Mutating an antibody Fv against a bacterial DUF4440 domain-containing protein

The target, a bacterial DUF4440 domain-containing protein, has this sequence: MNSSFEHALAHHLDTIRRKDIKAFCDTLIQDERLTLILPNGTLMQGYDAIAEFHQHWFADPDWSMTLEQLSTTQTAEMANALFSVVYDDLDPDGKPYRLRYFLSLTFVLEDEQWRLLLDQNTMLPDHSG

The starting Fv has these heavy and light chains: VH: EVQLLESGGGLVQPGGSLRLSCAASGFTIKRYALSWVRQAPGKGLEWVSAIKNEDGKSYYADSVKGRFTISRDNSKNTLYLQMNSLRAEDTAVYYCAKTRMGSLYWGQGTLVTVSS VL: QSALTQPASVSGSPGQSITISCTGTSSDWRTLGFISWYQQHPGKAPKLMIYFFNIKSSGVSNRFSGSKSGNTASLTISGLQAEDEADYYCSSLITKEGYFVFGGGTKLTVL

The two are predicted to dock like this:
């Protein structure tokens, strides 16, 4: 059970690192329950909108993410992983910028497959260095 | 620094043709979807055409389909809009724009006037 | 039939805050994922102010902020200044065809 979730989580994150939209979409709940909350607080619901968003996001060559896993929690049919994220990108003018946020990923087990249900991001304030 | 510089606008009679150019610098046009957007005098913004980055497929607003052709020359880092069978309603400032994450970075624009 | 509706005009006094709304139709509201805001002064090209809902473009004042609630996106300008007087456009990516749609524009007058 734990190793099955850990494999699904690792696979999901690898599809993001590789920007592989087809593989990424296969890891998702593919109906209206799928939910994405962006670092800016914007709510998206439904597979079609979220898949379309990621298609455009993965087509963008400029960004990269560095993740540090903070925790996992698992029950028989639901699991969560929490990460600290450093996101590096270019704005439309080509100027570098960086975001820092928490990433919370919630998976459910349906039909013997762990699929992403909720992707929630919470922006972090600037840290003192 | 990212720049988009349109050229090729001018005065043309109805039924005439014009080719607009958009010279890009500071990025490689092949990697991004690119659009033409126009603005008639005193009016709002109207999307005209786009070319997608990965497959190079071209898309057109119904108002220009069959008359306008978008293309690019990756070796010159330049986007083009061939405008044929021009009509008075095509009179506008034409902007080229780079698409990224659902938003547009705009050039300076070039004026096309279609008038007898 | 516009996919995005903006008020034709808004006004405010220097130092005040104002909000410009951008509302999608019921057919498009679930795909308002790529809201951008553009400022256009007379005779100038549009300038990207806000992208990805609320990320400010390089060099844009912290007085500008973006938000979204339901099918309505909002641009808020705090500490209004005379230079903010311009036309403002929202845009969204139409997911069905992969092209942009623009709101009709809002003329901001600074009294």
């Amino acid at each position: 059970m734990n190793s099955s979730f850990e494999h699904a989580l690792a696979h999901h994150l690898d599809t993001i690192r590789r920007k592989d939209i087809k593989a990424f979409c296969d890891t998702l709940i593919q109906d209206e329950r799928l939910t994405l909350i962006l670092p800016n607080g914007t709510l998206m619901q439904g597979y079609d909108a979220i898949a379309e968003f990621h298609q455009h996001w993965f087509a963008d060559p400029d960004w990269s993410m560095t993740l540090e896993q903070l925790s996992t929690t698992q029950t028989a049919e639901m699991a969560n992983a929490l990460f600290s994220v450093v996101y590096d990108d270019l704005d439309p003018d080509g100027k570098p910028y960086r975001l820092r946020y928490f990433l919370s990923l919630t998976f459910v087990l349906e039909d013997e497959q762990w699929r992403l249900l909720l992707d929630q991001n919470t922006m972090l304030p600037d840290h003192s260095g | 620094e990212v720049q988009l510089l349109e050229s090729g606008g001018g005065l043309v009679q109805p039924g005439g043709s014009l080719r607009l150019s958009c010279a890009a610098s500071g990025f490689t046009i092949k990697r991004y979807a690119l659009s033409w957007v126009r603005q008639a005098p005193g009016k709002g913004l109207e999307w005209v055409s786009a070319i997608k980055n990965e497959d190079g497929k071209s898309y057109y607003a119904d108002s220009v389909k069959g008359r306008f052709t978008i293309s690019r020359d990756n070796s010159k880092n330049t986007l083009y809009l061939q405008m044929n069978s021009l009509r008075a309603e095509d009179t506008a400032v034409y902007y080229c724009a780079k698409t990224r994450m659902g938003s547009l970075y705009w050039g300076q624009g070039t004026l096309v006037t279609v008038s007898s | 039939q516009s996919a995005l509706t903006q008020p034709a005009s808004v006004s405010g006094s220097p130092g005040q805050s104002i909000t410009i709304s951008c509302t999608g139709t019921s057919s498009d509201w679930r795909t308002l994922g790529f809201i951008s805001w553009y400022q256009q002064h007379p005779g100038k090209a549009p300038k990207l102010m806000i992208y990805f809902f609320n990320i400010k473009s390089s060099g844009v004042s912290n007085r500008f902020s973006g938000s979204k609630s339901g099918n309505t996106a909002s641009l808020t300008i705090s500490g209004l200044q005379a230079e903010d007087e311009a036309d403002y456009y929202c845009s969204s990516l139409i997911t069905k065809e992969g092209y942009f749609v623009f709101g009709g524009g809002t003329k901001l007058t600074v009294l």

Numbering runs sequentially along each chain, not by an antibody scheme. The site on the target includes a helical face bearing Glu52, Phe53, His56 and Trp57, strand residues such as Thr42, Met44 and Tyr97, and two acidic, proline-containing stretches, Asp60 to Asp62 and Asp89 to Asp93. All structures and binding outcomes here are computed, not measured. Each mutant is compared with the template, the best design so far.

The first mutant carries heavy-chain R31F in CDR-H1. The starting design cannot be placed reliably on the target, so Arg31 has no assignable contacts. Relative to the template, R31F seems to disfavor predicted complex formation. The mutant cannot be placed either, so no contact explains the result.

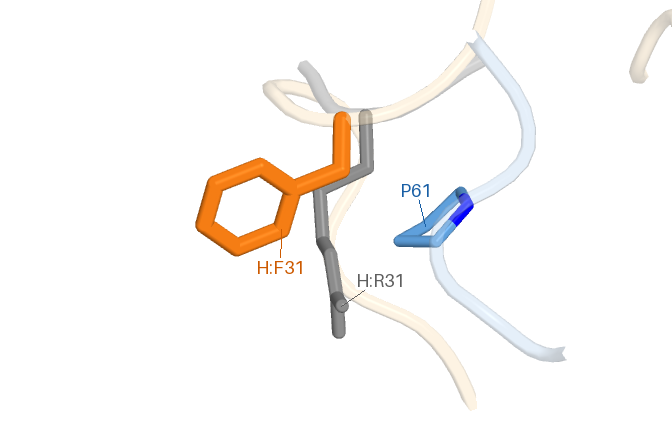
Heavy-chain R31F is shown near target Pro61, with the old side chain gray, the new one orange and the target blue. Each close-up shows one of several predicted models, with close polar atoms joined by dashes; the text counts only contacts that most of the models share.

Light-chain S57M replaces a CDR-L2 serine whose contacts are likewise undefined. In modelled binding, the result is a gain over the template. The complex now takes a definite arrangement, with Met57 resting against target Pro92 and Asp93. The longer, nonpolar side chain probably covers loop surface that serine cannot reach. This mutant becomes the template.

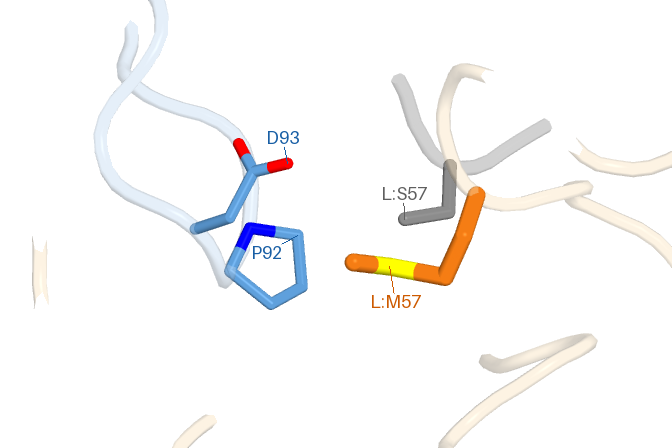
Light-chain S57M is shown with target Pro92 and Asp93.

Heavy-chain Y32Q comes with light-chain T95L. Tyr32 lies against target Pro61 and Asp62 and hydrogen-bonds to the latter, while Thr95 touches target Glu52 and His56 and hydrogen-bonds to the glutamate. When both mutations are introduced, predicted binding is greatly weakened, and no reliable arrangement remains. Losing a ring at one position or a hydroxyl at either could be responsible.

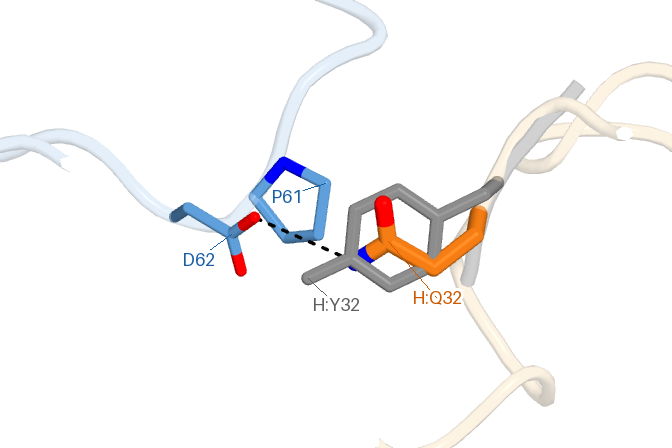
Heavy-chain Y32Q is shown with target Pro61 and Asp62.

Heavy-chain R31G removes a side chain that, in this template, leans on target Pro61. Predicted affinity goes down, and the Fv's placement becomes uncertain. Since phenylalanine also fares worse, arginine may suit this acidic loop by combining reach with positive charge.

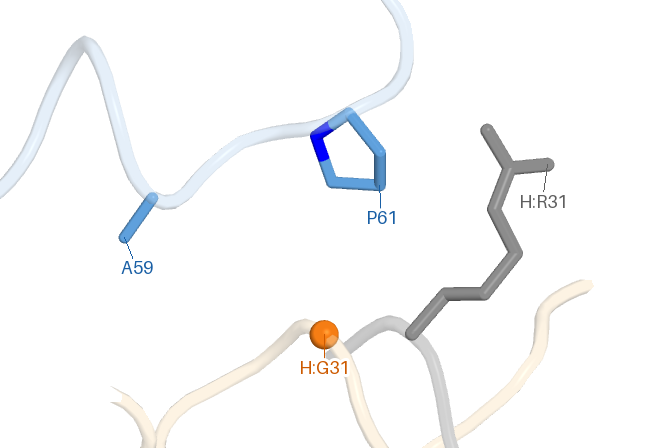
Heavy-chain R31G is shown with target Ala59 and Pro61.

Heavy-chain N53I is paired with light-chain Y51T. Asn53 hydrogen-bonds to the backbone of target Ala59, and the framework Tyr51 lies against target Pro92. The effect on computed binding is strongly negative, with no dependable model of the complex. Isoleucine's side chain cannot hydrogen-bond, and threonine offers proline no aromatic face, but their shares in the loss cannot be separated.

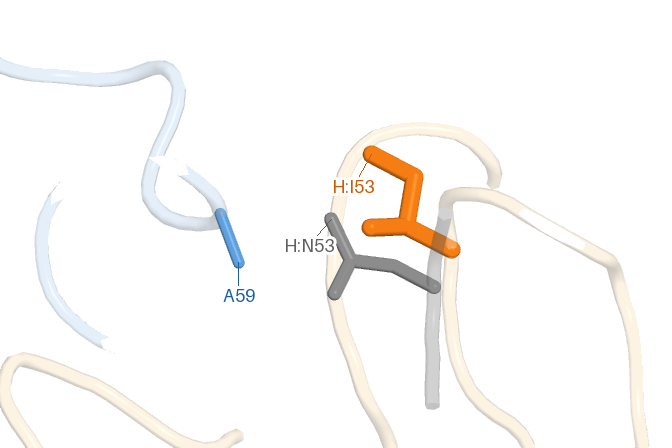
Heavy-chain N53I is shown with target Ala59.

Heavy-chain Y32F alters the tyrosine that meets target Pro61 and hydrogen-bonds to Asp62. The mutation is predicted to disfavor complex formation, and the interface is no longer well defined. Only the hydroxyl differs, which suggests that a ring in these acidic surroundings benefits from some polarity.

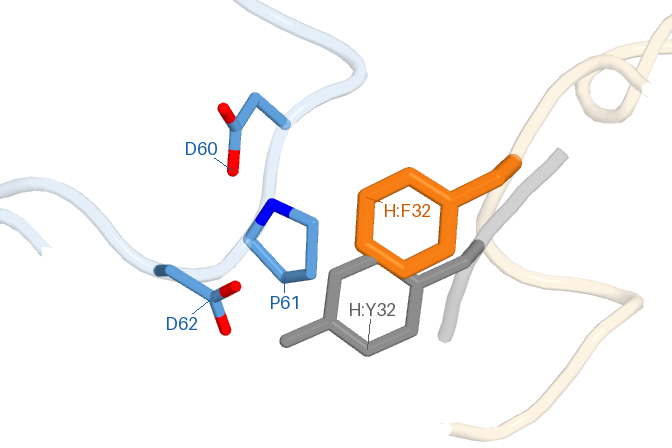
Heavy-chain Y32F is shown with target Asp60, Pro61 and Asp62.

Light-chain F34Y adds a hydroxyl to a CDR-L1 ring that contacts target Phe53. The result for modelled binding is a loss relative to the template. No new contacts can be trusted, but a hydroxyl may be costly to bury against this nonpolar patch.

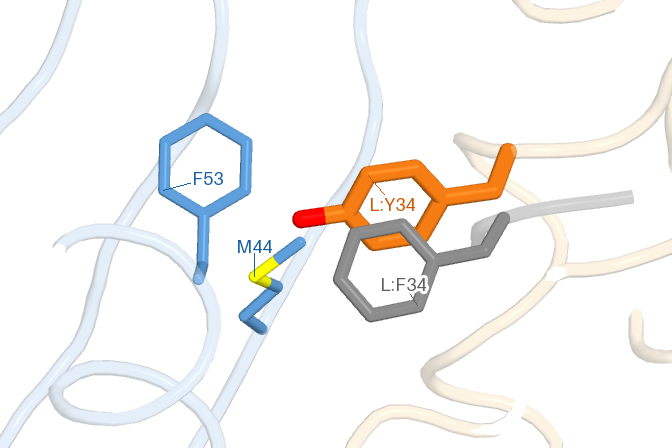
Light-chain F34Y is shown with target Met44 and Phe53.

Light-chain W29A truncates a tryptophan with no consistent target contact. Predicted binding is left essentially unchanged, and the template stands. Ala29 finds no partner either, but the Fv shifts. Heavy-chain Val2 gains target Pro92 and light-chain Phe34 gains target Glu52, while heavy-chain Asn53, Met101 and Tyr105 lose contacts with target Ala59, His56 and Asp93, respectively. These changes may roughly cancel.

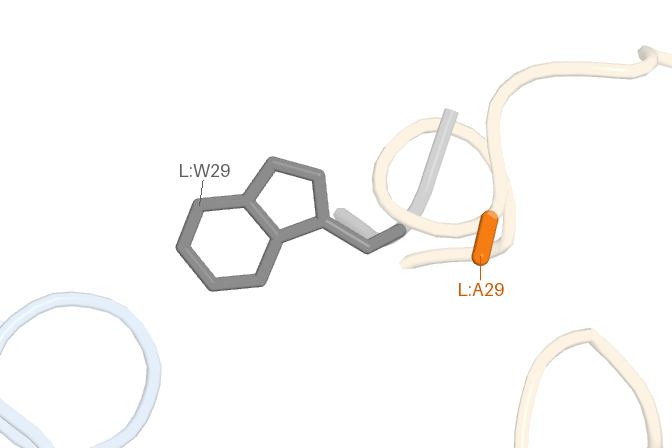
Light-chain W29A is shown with the old binder laid onto the new pose and no target residue close enough to draw.

Heavy-chain K52H changes a CDR-H2 lysine that has no lasting contact with the target. Predicted affinity falls, and the complex loses its defined arrangement. The contacts do not explain why.

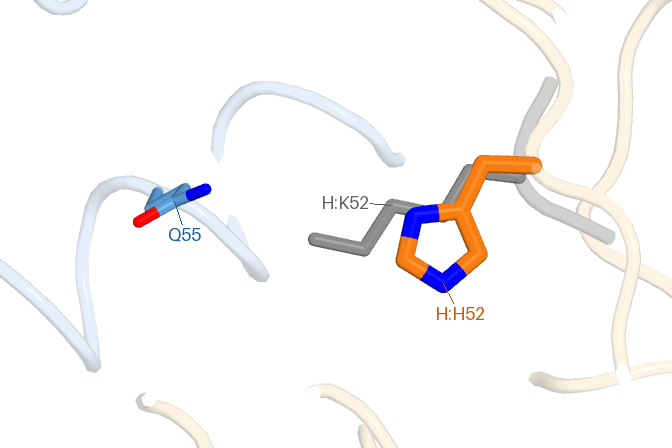
Heavy-chain K52H is shown near target Gln55, with the mutant laid onto the template's pose.

Heavy-chain R100K exchanges one cation for another in CDR-H3. Arg100 lies against target Asp60, forms salt bridges with Asp60 and Asp89, and hydrogen-bonds to the Leu90 backbone. The effect on predicted binding is strongly positive. Lys100 keeps these interactions, adds a salt bridge to target Asp62 and touches Pro92, although heavy-chain Met101 loses target His56. A compact ammonium group probably fits among the converging carboxylates better than a broad, flat guanidinium. The mutation is carried forward.

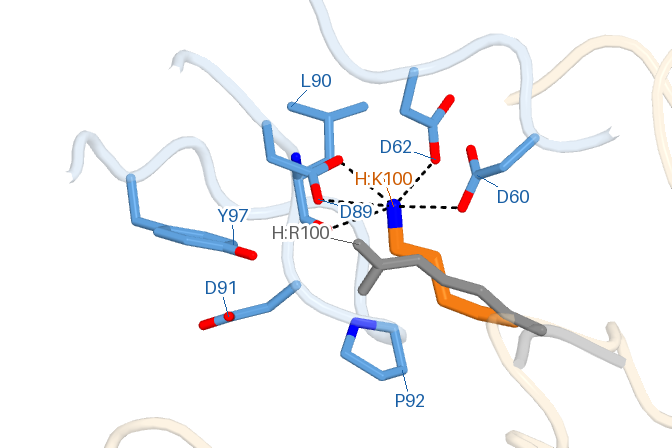
Heavy-chain R100K is shown with target Asp60, Asp62, Asp89 to Pro92, and Tyr97.

Light-chain G33V adds a side chain at a CDR-L1 glycine with no regular target partner. When it is introduced, expected binding is improved. Val33 settles against target Met44 and Phe53, plausibly burying nonpolar surface that glycine leaves open. This mutant becomes the template.

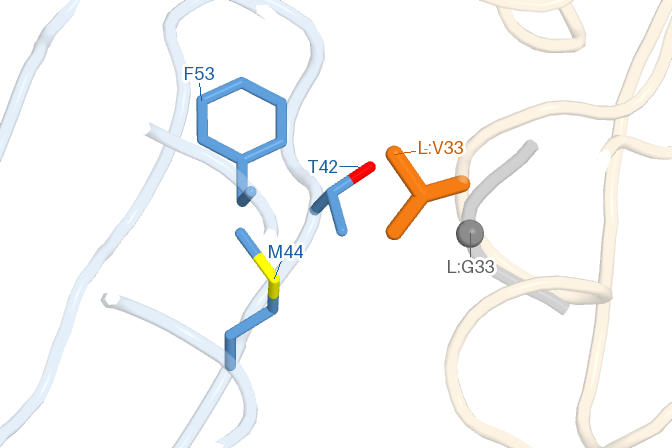
Light-chain G33V is shown with target Thr42, Met44 and Phe53.

Heavy-chain R31K and K100R change the arginine on target Pro61 and the lysine among the target's aspartates. Predicted affinity drops sharply. Lys31 only grazes target Ala59 and Pro61, and Arg100 lacks the contacts with target Asp62 and Pro92. Heavy-chain Lys98 loses its hydrogen bond to the target Pro92 backbone and light-chain Val33 leaves target Phe53, though heavy-chain Met101 regains target His56. The earlier single mutant implicates position 100, but R31K may contribute too.

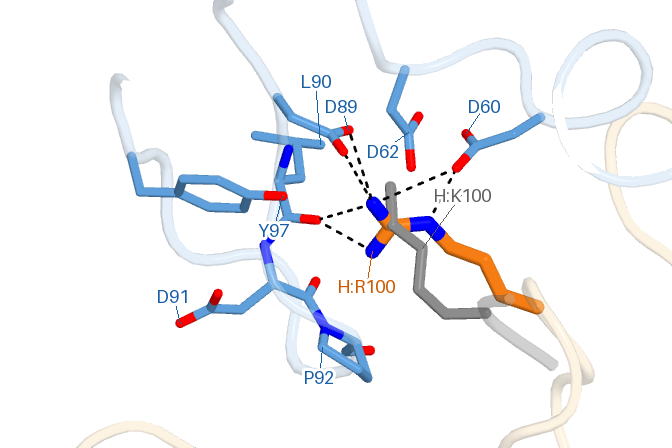
Heavy-chain K100R is shown with target Asp60, Asp62, Asp89 to Pro92, and Tyr97.

Light-chain K96S shortens a CDR-L3 lysine that rests on target Glu52. The effect on computed binding is neutral, and the mutation is not kept. Ser96 hydrogen-bonds to the same glutamate through its own backbone, perhaps trading one modest contact for another.

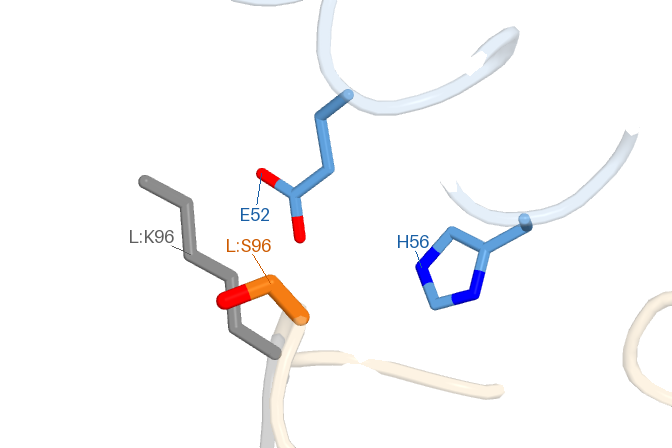
Light-chain K96S is shown with target Glu52 and His56.

Heavy-chain Y32H replaces the tyrosine on target Pro61 and Asp62. It seems to leave predicted complex formation unaffected, so tyrosine stays. His32 retains the proline contact but not the hydrogen bond to Asp62, and heavy-chain Lys98 loses its bond to target Pro92. Neither bond appears essential in this template. A polar ring may suffice, although phenylalanine and glutamine are tested only in an earlier one.

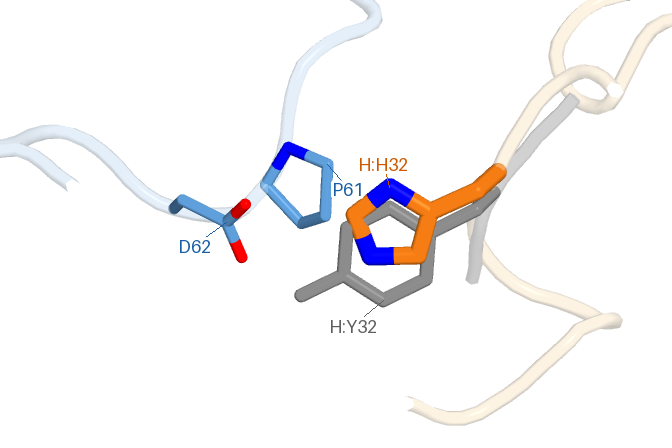
Heavy-chain Y32H is shown with target Pro61 and Asp62.

Light-chain I55R and E97T alter residues in CDR-L2 and CDR-L3, neither in consistent contact with the target. The result for modelled binding is a large gain, and both are kept. Arg55 forms a salt bridge with target Asp91 and lies against Tyr97, while Thr97 has no steady partner. Light-chain Tyr51 now touches and hydrogen-bonds to target Asp91, and light-chain Val33 trades target Phe53 for Thr42. Light-chain Phe34 and Phe52 lose target His56 and Leu38, respectively. The new salt bridge is a plausible cause, but removing a negative charge could also help against an acidic site, and no mutant separates the two.

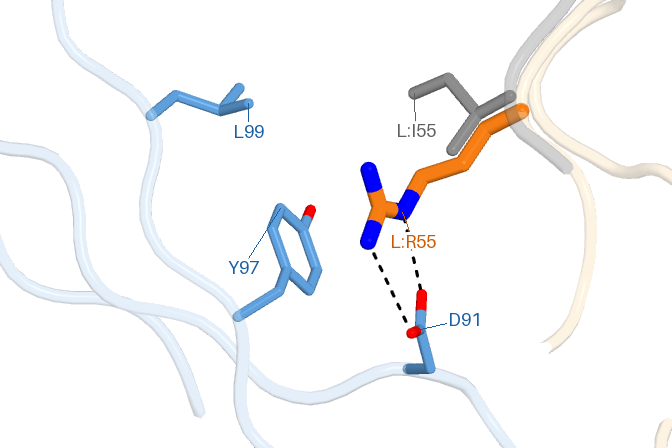
Light-chain I55R is shown with target Asp91, Tyr97 and Leu99.

The best design combines heavy-chain R100K with light-chain G33V, I55R, S57M and E97T. It is predicted to bind far better than the start, through a confidently modelled interface. Its sequence is: VH: EVQLLESGGGLVQPGGSLRLSCAASGFTIKRYALSWVRQAPGKGLEWVSAIKNEDGKSYYADSVKGRFTISRDNSKNTLYLQMNSLRAEDTAVYYCAKTKMGSLYWGQGTLVTVSS VL: QSALTQPASVSGSPGQSITISCTGTSSDWRTLVFISWYQQHPGKAPKLMIYFFNRKMSGVSNRFSGSKSGNTASLTISGLQAEDEADYYCSSLITKTGYFVFGGGTKLTVL

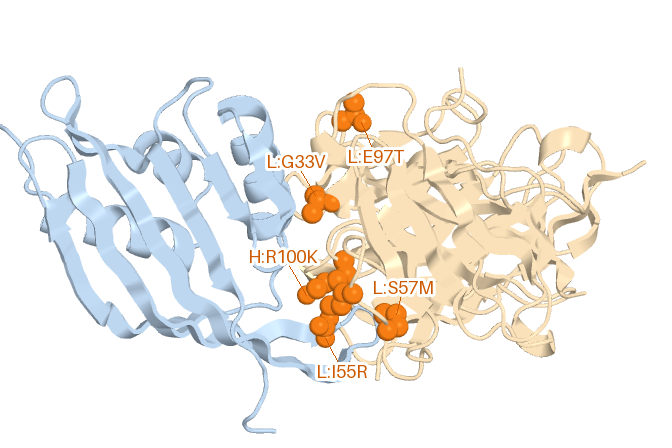
The final complex is shown with the target pale blue, the binder pale orange and the side chains that differ from the start as orange spheres.

The predictions favor a binder that meets the target's aspartates with well-fitted cations. The clearest case is lysine, rather than arginine, at heavy-chain 100, among target Asp60, Asp62 and Asp89. Light-chain Arg55 beside target Asp91 is also favored, at least together with Thr97. The target's prolines are best covered, Pro61 by heavy-chain Arg31 and a polar ring at 32, and Pro92 by light-chain Met57 and Tyr51. Nonpolar side chains at light-chain 33 and 34 suit target Met44 and Phe53.

The predictions disfavor phenylalanine or glycine at heavy-chain 31, phenylalanine at heavy-chain 32, histidine at heavy-chain 52 and a hydroxyl on light-chain Phe34. On the weaker evidence of double mutants, they also favor keeping the ring of light-chain Tyr51 and the hydrogen-bonding side chains of heavy-chain Asn53 and light-chain Thr95.